Mutating a nanobody against a Campylobacterota addiction module antitoxin

The target is an addiction module antitoxin from Campylobacterota, possibly a single domain of it: MRIEVLNAFKKEFKNLLKKDKFLIDEYESLISQLQTNPYLGTSIGDSRYKIRLKNSSNNKGKSGGYRVITYTKIEDTIVLVYIYSKNDIENVSTEKIDTIIKSYKNN

The starting nanobody, numbered sequentially along its chain, is: EVQLVESGGGLVQPGGSLRLSCAASGFYFSLYAMSWVRQAPGKGLEWIGRISSDGSTYYNPSLKSLVTISRDNSKNTLYLQMNSLRAEDTATYYCARDLFVSPEYSPDDAFYWGQGTTVTVSS

Folding the sequences together gives this model.
Amino acid sequence: MRIEVLNAFKKEFKNLLKKDKFLIDEYESLISQLQTNPYLGTSIGDSRYKIRLKNSSNNKGKSGGYRVITYTKIEDTIVLVYIYSKNDIENVSTEKIDTIIKSYKNN
Amino acid sequence: EVQLVESGGGLVQPGGSLRLSCAASGFYFSLYAMSWVRQAPGKGLEWIGRISSDGSTYYNPSLKSLVTISRDNSKNTLYLQMNSLRAEDTATYYCARDLFVSPEYSPDDAFYWGQGTTVTVSS
Repeated sequence: MRIEVLNAFKKEFKNLLKKDKFLIDEYESLISQLQTNPYLGTSIGDSRYKIRLKNSSNNKGKSGGYRVITYTKIEDTIVLVYIYSKNDIENVSTEKIDTIIKSYKNN
Repeated sequence: EVQLVESGGGLVQPGGSLRLSCAASGFYFSLYAMSWVRQAPGKGLEWIGRISSDGSTYYNPSLKSLVTISRDNSKNTLYLQMNSLRAEDTATYYCARDLFVSPEYSPDDAFYWGQGTTVTVSS
């Protein structure tokens, strides 16, 4: 199983990590789980999945932590596209995710 | 927990050879590019080279003829072979891993480091 991490994901992850040091443990767990289940999370169409990660810094429970958007290529490559905190935004727009994936596919 | 432990350092005579090892644990070693970096006494960090997850290697041009980086993914171990050692190669040698899975490594992206192993080249 191959995993690729896009710059959009890296940028947002680093920003969130500044606020929640335990996010690193969730990331390492996510990588491990994806090795055995490339379809982890809830399908949102077009080979994309939404994965929930907990926020161990005891942020307000209503938001439910973080969301990771993935994209699965035909050759069993999983791409980490984006991450966001439900405390910061309710949802990420389909247009934004489309733009990030389109830019990635040109490679 | 991500851990990197270097070993194999010691005293070696000029012209000698030495192989350093880096034992990795707490992560899927085969997913990550890995690097070797060294620091001579009183000097800054010097990047030695990188090996990608697929085994492709990239070296500091000034050290390319002296070093070979390899990995054994079945043993979660990274290696640095050094040949024709000179006194200027005296340094503490570290292995490093980036925060994210990546086919490419940069010193600016290094997030996990070992404690280092010391090589002294002297008669």

All structures and binding effects described here are predicted by computation, and none has been measured.

The first candidate carries Y112R in the binder's CDR3, and computed binding goes down sharply. In the starting design, which serves as the baseline, Y112 forms a hydrogen bond with target E28. Arginine instead makes a salt bridge with target D25, while binder L99 gains contact with target L17. The new charge pair apparently cannot replace what the tyrosine provides at E28.

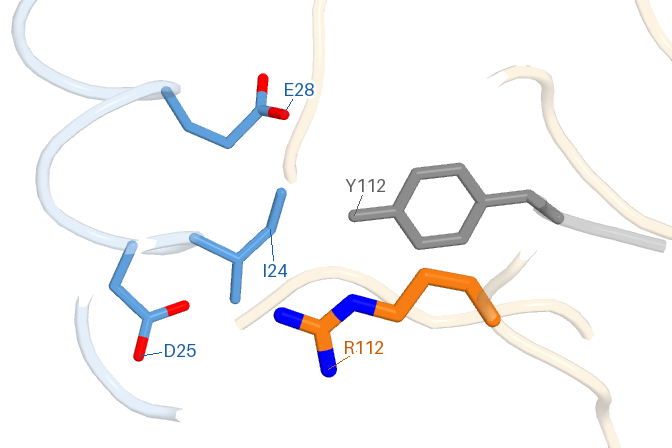
Y112R is shown with target I24, D25 and E28, with the old side chain in gray, the new one in orange and the target's residues in blue. Each close-up shows one of several predicted models, with close polar atoms joined by dashes; only those that persist from model to model count as bonds in the text.

Y28T+F100V is predicted to weaken binding greatly. In the baseline, Y28 of CDR1 rests against target S32 and Q35, and F100 of CDR3 sits among target V5, F9, K10, F13, K14 and Y27. The candidate has no reliable bound arrangement. Valine is probably too small to fill a site lined by aromatic rings and the hydrocarbon stems of lysines, although the two mutations cannot be judged separately.

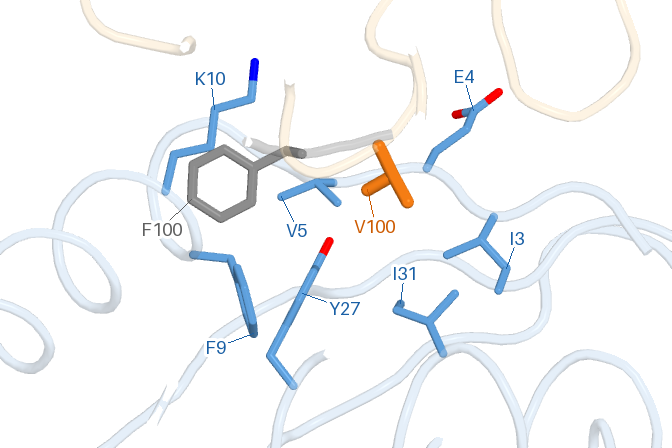
F100V is shown with target I3, E4, V5, F9, K10, Y27 and I31.

The CDR3 pair V101I+F111I ranks far worse than the baseline. Binder V101 normally touches target I3 and hydrogen-bonds through its backbone to target Y27, while binder F111 lies against target I24. Both replacements are hydrophobic, yet the nanobody can no longer be placed with confidence. Shape may therefore matter as much as hydrophobicity at one or both positions.

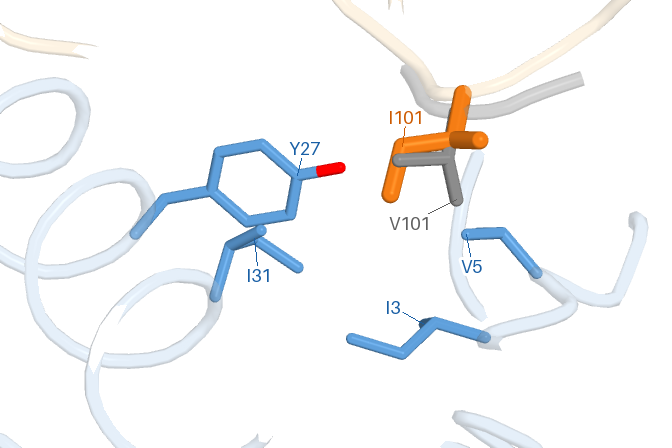
V101I is shown with target I3, V5, Y27 and I31.

F100Y, made alone, is expected to reduce affinity substantially. It adds only a hydroxyl to the ring that sits against target F9, F13 and their neighbors, but no dependable complex emerges. A likely reason is that this largely nonpolar site offers the hydroxyl too little room or no hydrogen-bonding partner to repay the loss of water.

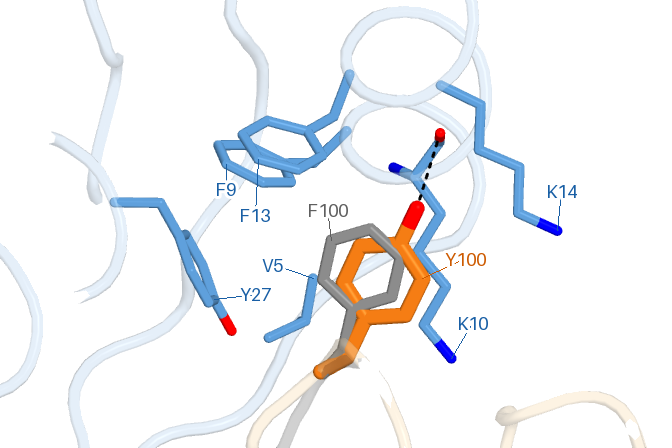
F100Y is shown with target V5, F9, K10, F13, K14 and Y27.

With Y32F+V101I, computed binding goes down steeply. Y32 of CDR1 only grazes target Y27, E28 and I31, and the mutation removes its hydroxyl. Isoleucine adds a carbon where binder V101 meets target I3. The new contacts are too uncertain to read. V101I has now appeared in two poor candidates, which suggests crowding, but each had another mutation that could be responsible.

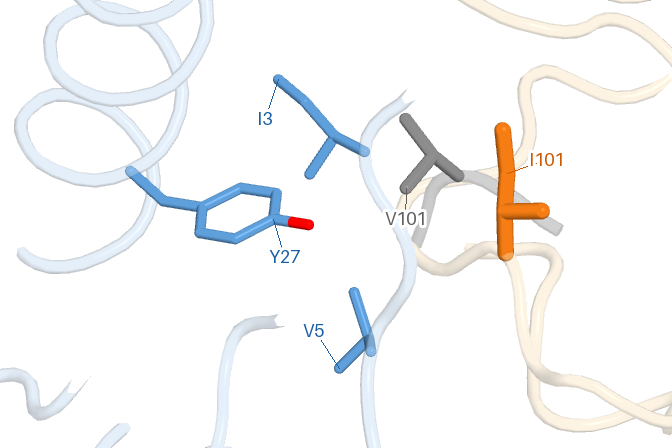
V101I is shown with target I3, V5 and Y27.

Y28P ranks about the same as the baseline. Proline keeps the contact with target Q35 and touches target I31 in place of S32, while V2 of the binder's framework comes against target E28. A large aromatic side chain thus seems dispensable at this CDR1 position. With no clear gain, the starting design remains the baseline.

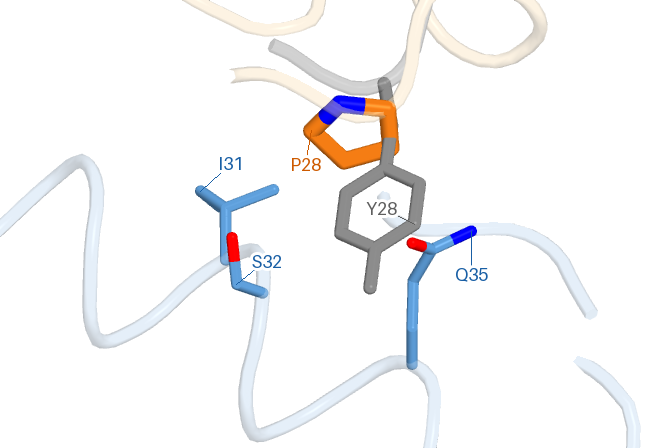
Y28P is shown with target I31, S32 and Q35.

The candidate L31N+V101W is expected to be a much weaker binder. L31 of CDR1, which leans on target Q35, becomes polar, and the small valine beside target I3 becomes a double ring. No convincing binding position is found. Tryptophan may be too bulky here, though losing the leucine could also contribute.

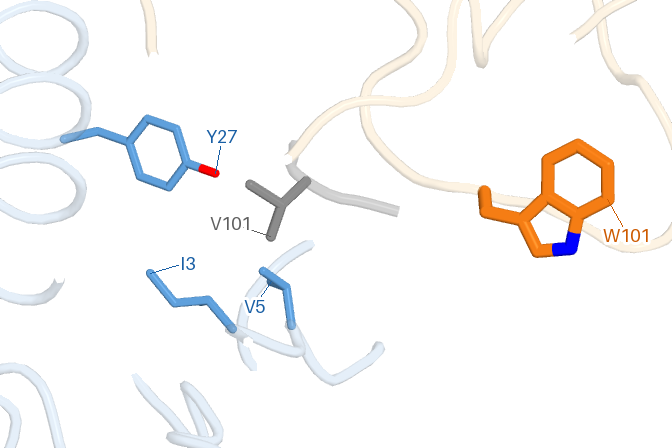
V101W is shown with target I3, V5 and Y27, with the candidate laid onto the baseline's pose.

Y32F+F100Y is predicted to weaken binding severely. One hydroxyl is removed near target E28 and another is added at the site around target F9 and F13, leaving the bound geometry uncertain. F100Y already ranks far worse alone, so the result says little about Y32F except that it provides no rescue.

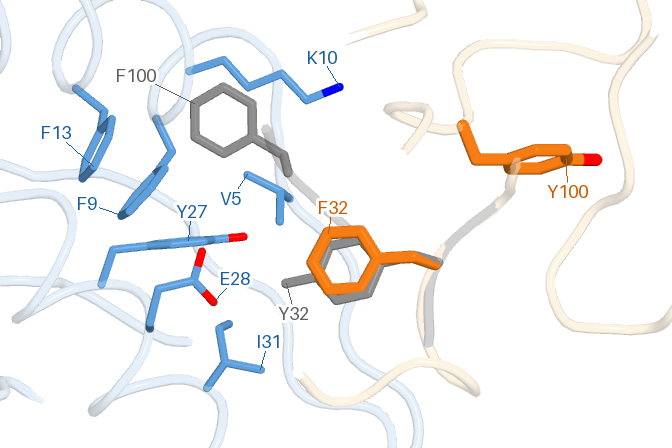
Y32F+F100Y is shown with target V5, F9, K10, F13, Y27, E28 and I31, with the candidate laid onto the baseline's pose.

Y28S+F100W ranks worse, though by less than the earlier candidates that altered F100. Tryptophan reaches the same target residues as phenylalanine, consistent with a site that accommodates a large, mostly nonpolar ring. Serine loses the contact with target S32 and only brushes Q35. The decline could come from this thinner packing, from an imperfect tryptophan fit, or from both.

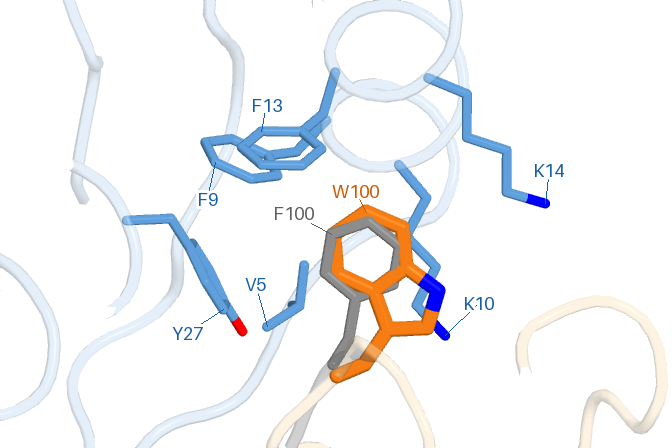
F100W is shown with target V5, F9, K10, F13, K14 and Y27.

P107D, in CDR3, is predicted to strengthen binding. Neither proline nor aspartate makes a lasting contact with the target, but the neighboring binder residue D108 gains a salt bridge with target K10. Removing proline's backbone constraint may let the loop present D108 more favorably, and extra negative charge may suit this lysine-rich part of the target. P107D is carried forward into the new baseline.

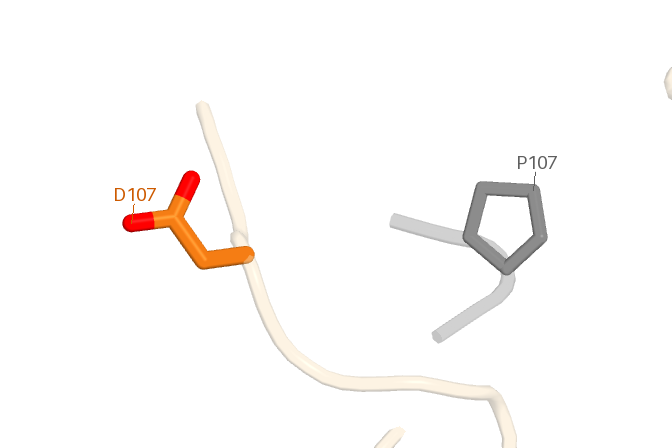
P107D is shown with the old binder laid onto the new pose and no target residue close enough to draw.

Adding Y28P+S53T leaves computed binding essentially unchanged. Proline again trades the tyrosine's contact with target S32 for one with I31 while keeping Q35, and binder V2 again meets target E28. Position 53, in CDR2, has no persistent contact as either serine or threonine. The baseline stays as it is.

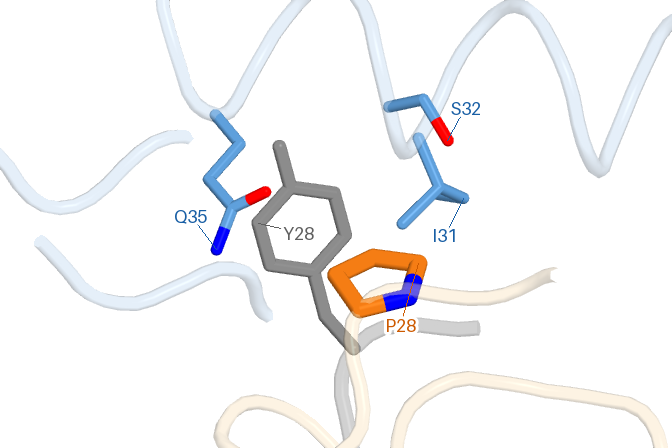
Y28P is shown with target I31, S32 and Q35.

Y28P+V101P is expected to enhance affinity. Binder P28 now lies against target I31, S32 and Q35, and P101 preserves the contacts that valine makes in this baseline with target I3 and I31. The backbone hydrogen bond to target Y27 is lost at position 101, but one appears at binder L99. Binder V2 also gains contact with target E28, and binder L31 with target I3.

Since Y28P made little difference in two earlier candidates, V101P is the likelier source of the gain, perhaps by holding CDR3 in a suitable shape without adding bulk. It is not tested alone, however, and the prolines may act together. Both join P107D in the baseline.

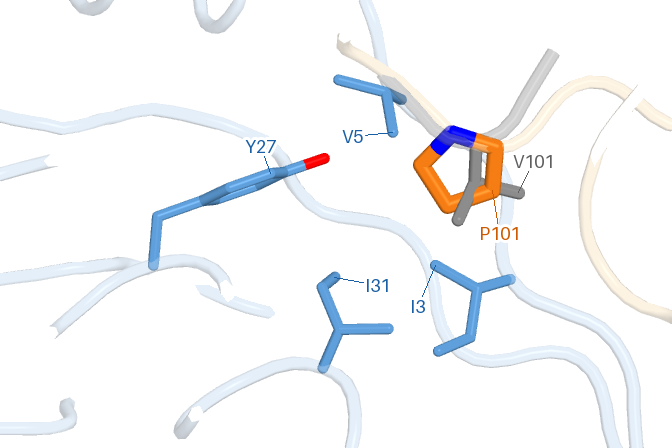
V101P is shown with target I3, V5, Y27 and I31.

With S30G+D108V, computed binding goes down a long way. In the current baseline, binder D108 forms salt bridges with both target K10 and K14, whereas S30 of CDR1 only skims target Q35. The candidate cannot be positioned reliably. Losing the carboxylate is the most direct explanation, although glycine could also loosen CDR1.

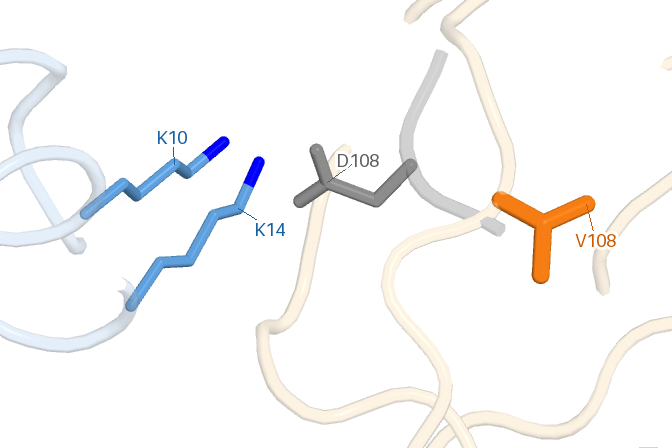
D108V is shown with target K10 and K14.

F100M is expected to make a far weaker binder. A flexible chain replaces the flat ring that contacts target F9, F13 and Y27, and no trustworthy bound structure results. Because methionine is also nonpolar, this single mutation suggests that the site needs the shape and rigidity of phenylalanine as well as its hydrophobicity.

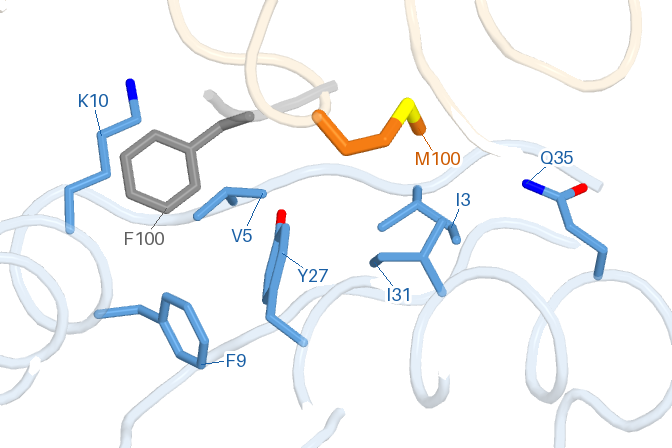
F100M is shown with target I3, V5, F9, K10, Y27, I31 and Q35.

Y32F+F111Y ranks far worse than the baseline. Binder F32 settles against target Y27, which the tyrosine only grazed, and Y111 keeps the contacts that F111 now has with target L17 and I24. Elsewhere, binder F100 loses contact with target Y27 and binder D108 loses its salt bridge to target K10, although binder D109 gains one to target K14. These two small chemical changes seem to disturb important contacts nearby, but this candidate alone cannot show which is responsible.

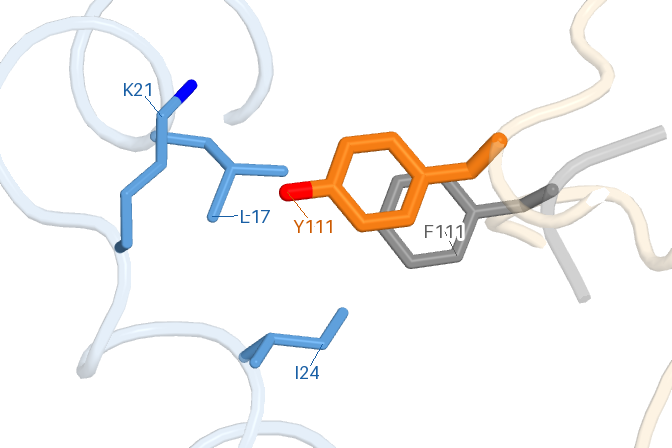
F111Y is shown with target L17, K21 and I24.

E104D is predicted to leave binding about where it is. This CDR3 position has no stable contact with the target before or after, and the mutation shortens the side chain while preserving its charge. It is not carried forward.

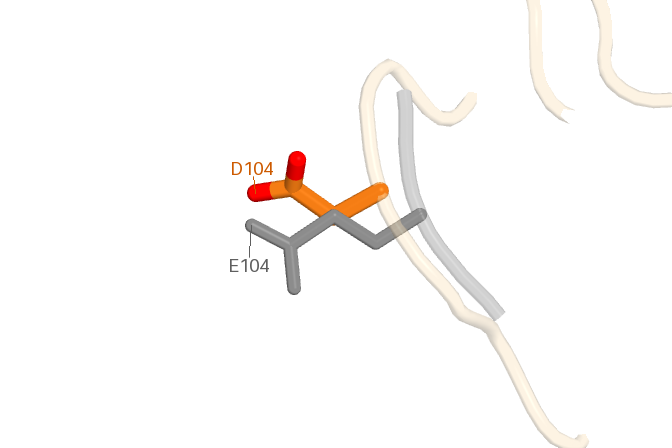
E104D is shown with no target residue close enough to draw.

R97N is expected to reduce affinity greatly. R97, at the base of CDR3, forms a salt bridge with target E28, and with asparagine the nanobody's placement becomes uncertain. The replacement is both shorter and uncharged, so loss of that charge pair is the probable cause.

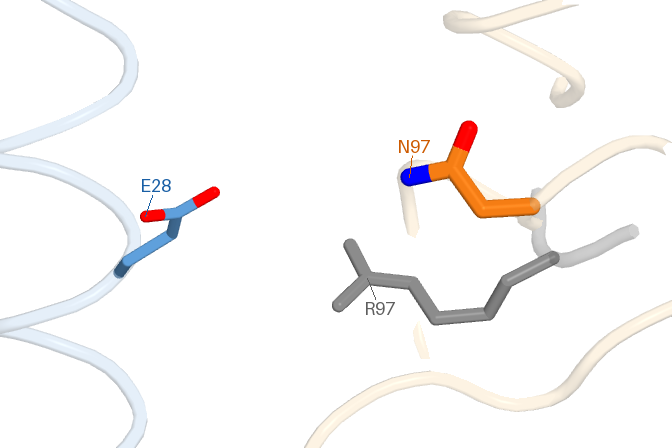
R97N is shown with target E28.

D107E+F111Y ranks roughly level with the baseline and is not adopted. Binder position 107 stays acidic and still has no regular target contact, while Y111 covers target L17 and I24 as phenylalanine does. Tyrosine therefore appears tolerable here. This points to Y32F, alone or in combination, as the problem in Y32F+F111Y, unless D107E is masking a cost.

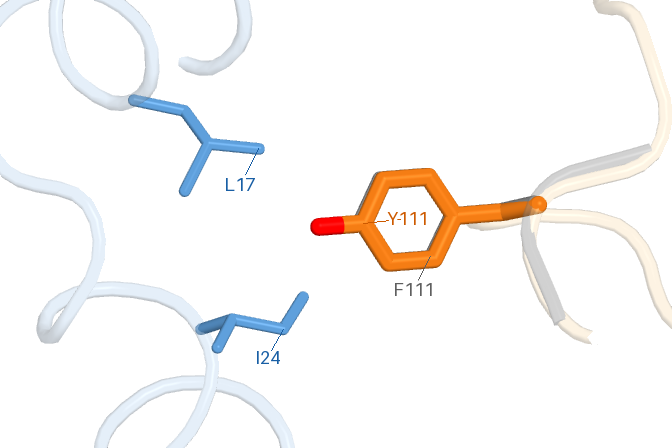
F111Y is shown with target L17 and I24.

The best design overall is Y28P+V101P+P107D. It ranks far better than the starting nanobody, and its interface is predicted with moderate confidence. Its sequence is: EVQLVESGGGLVQPGGSLRLSCAASGFPFSLYAMSWVRQAPGKGLEWIGRISSDGSTYYNPSLKSLVTISRDNSKNTLYLQMNSLRAEDTATYYCARDLFPSPEYSDDDAFYWGQGTTVTVSS

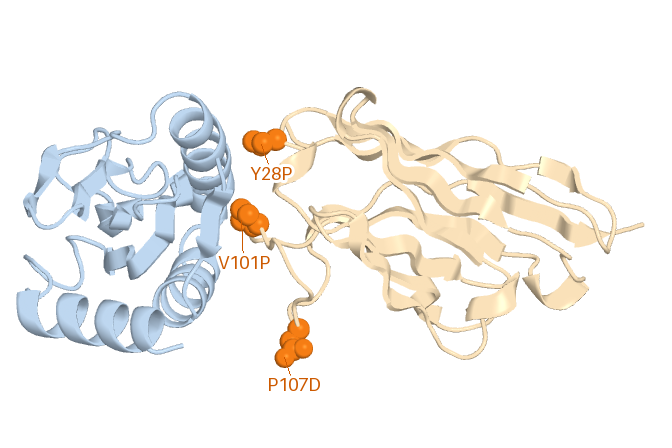
The whole final complex is shown with the target in pale blue, the binder in pale orange and the side chains that differ from the start as orange spheres.

Against this target, the predictions favor a binder whose CDR3 supplies a closely fitted nonpolar center. Phenylalanine is preferred at binder position 100, among target V5, F9, K10, F13, K14 and Y27. Beside it, L99 touches target F13 and hydrogen-bonds through its backbone to target Y27, and a compact proline at 101 meets target I3 and I31. An aromatic ring at 111 covers target L17 and I24. In CDR1, proline at 28 suits target I31, S32 and Q35, although a gain appears only together with P101.

Around that center, the predictions favor complementary polar groups: binder R97 and Y112 facing target E28, and binder D108 facing target K10 and K14. An acidic residue at binder position 107 is preferred to proline even without a steady contact of its own. The clearest mutations to avoid are F100Y, F100M, R97N and Y112R, each of which sharply lowers computed binding alone. Enlarging residue 101, removing the charge at 108 and removing the hydroxyl of binder Y32 also look unfavorable, though the evidence for these comes only from paired mutations.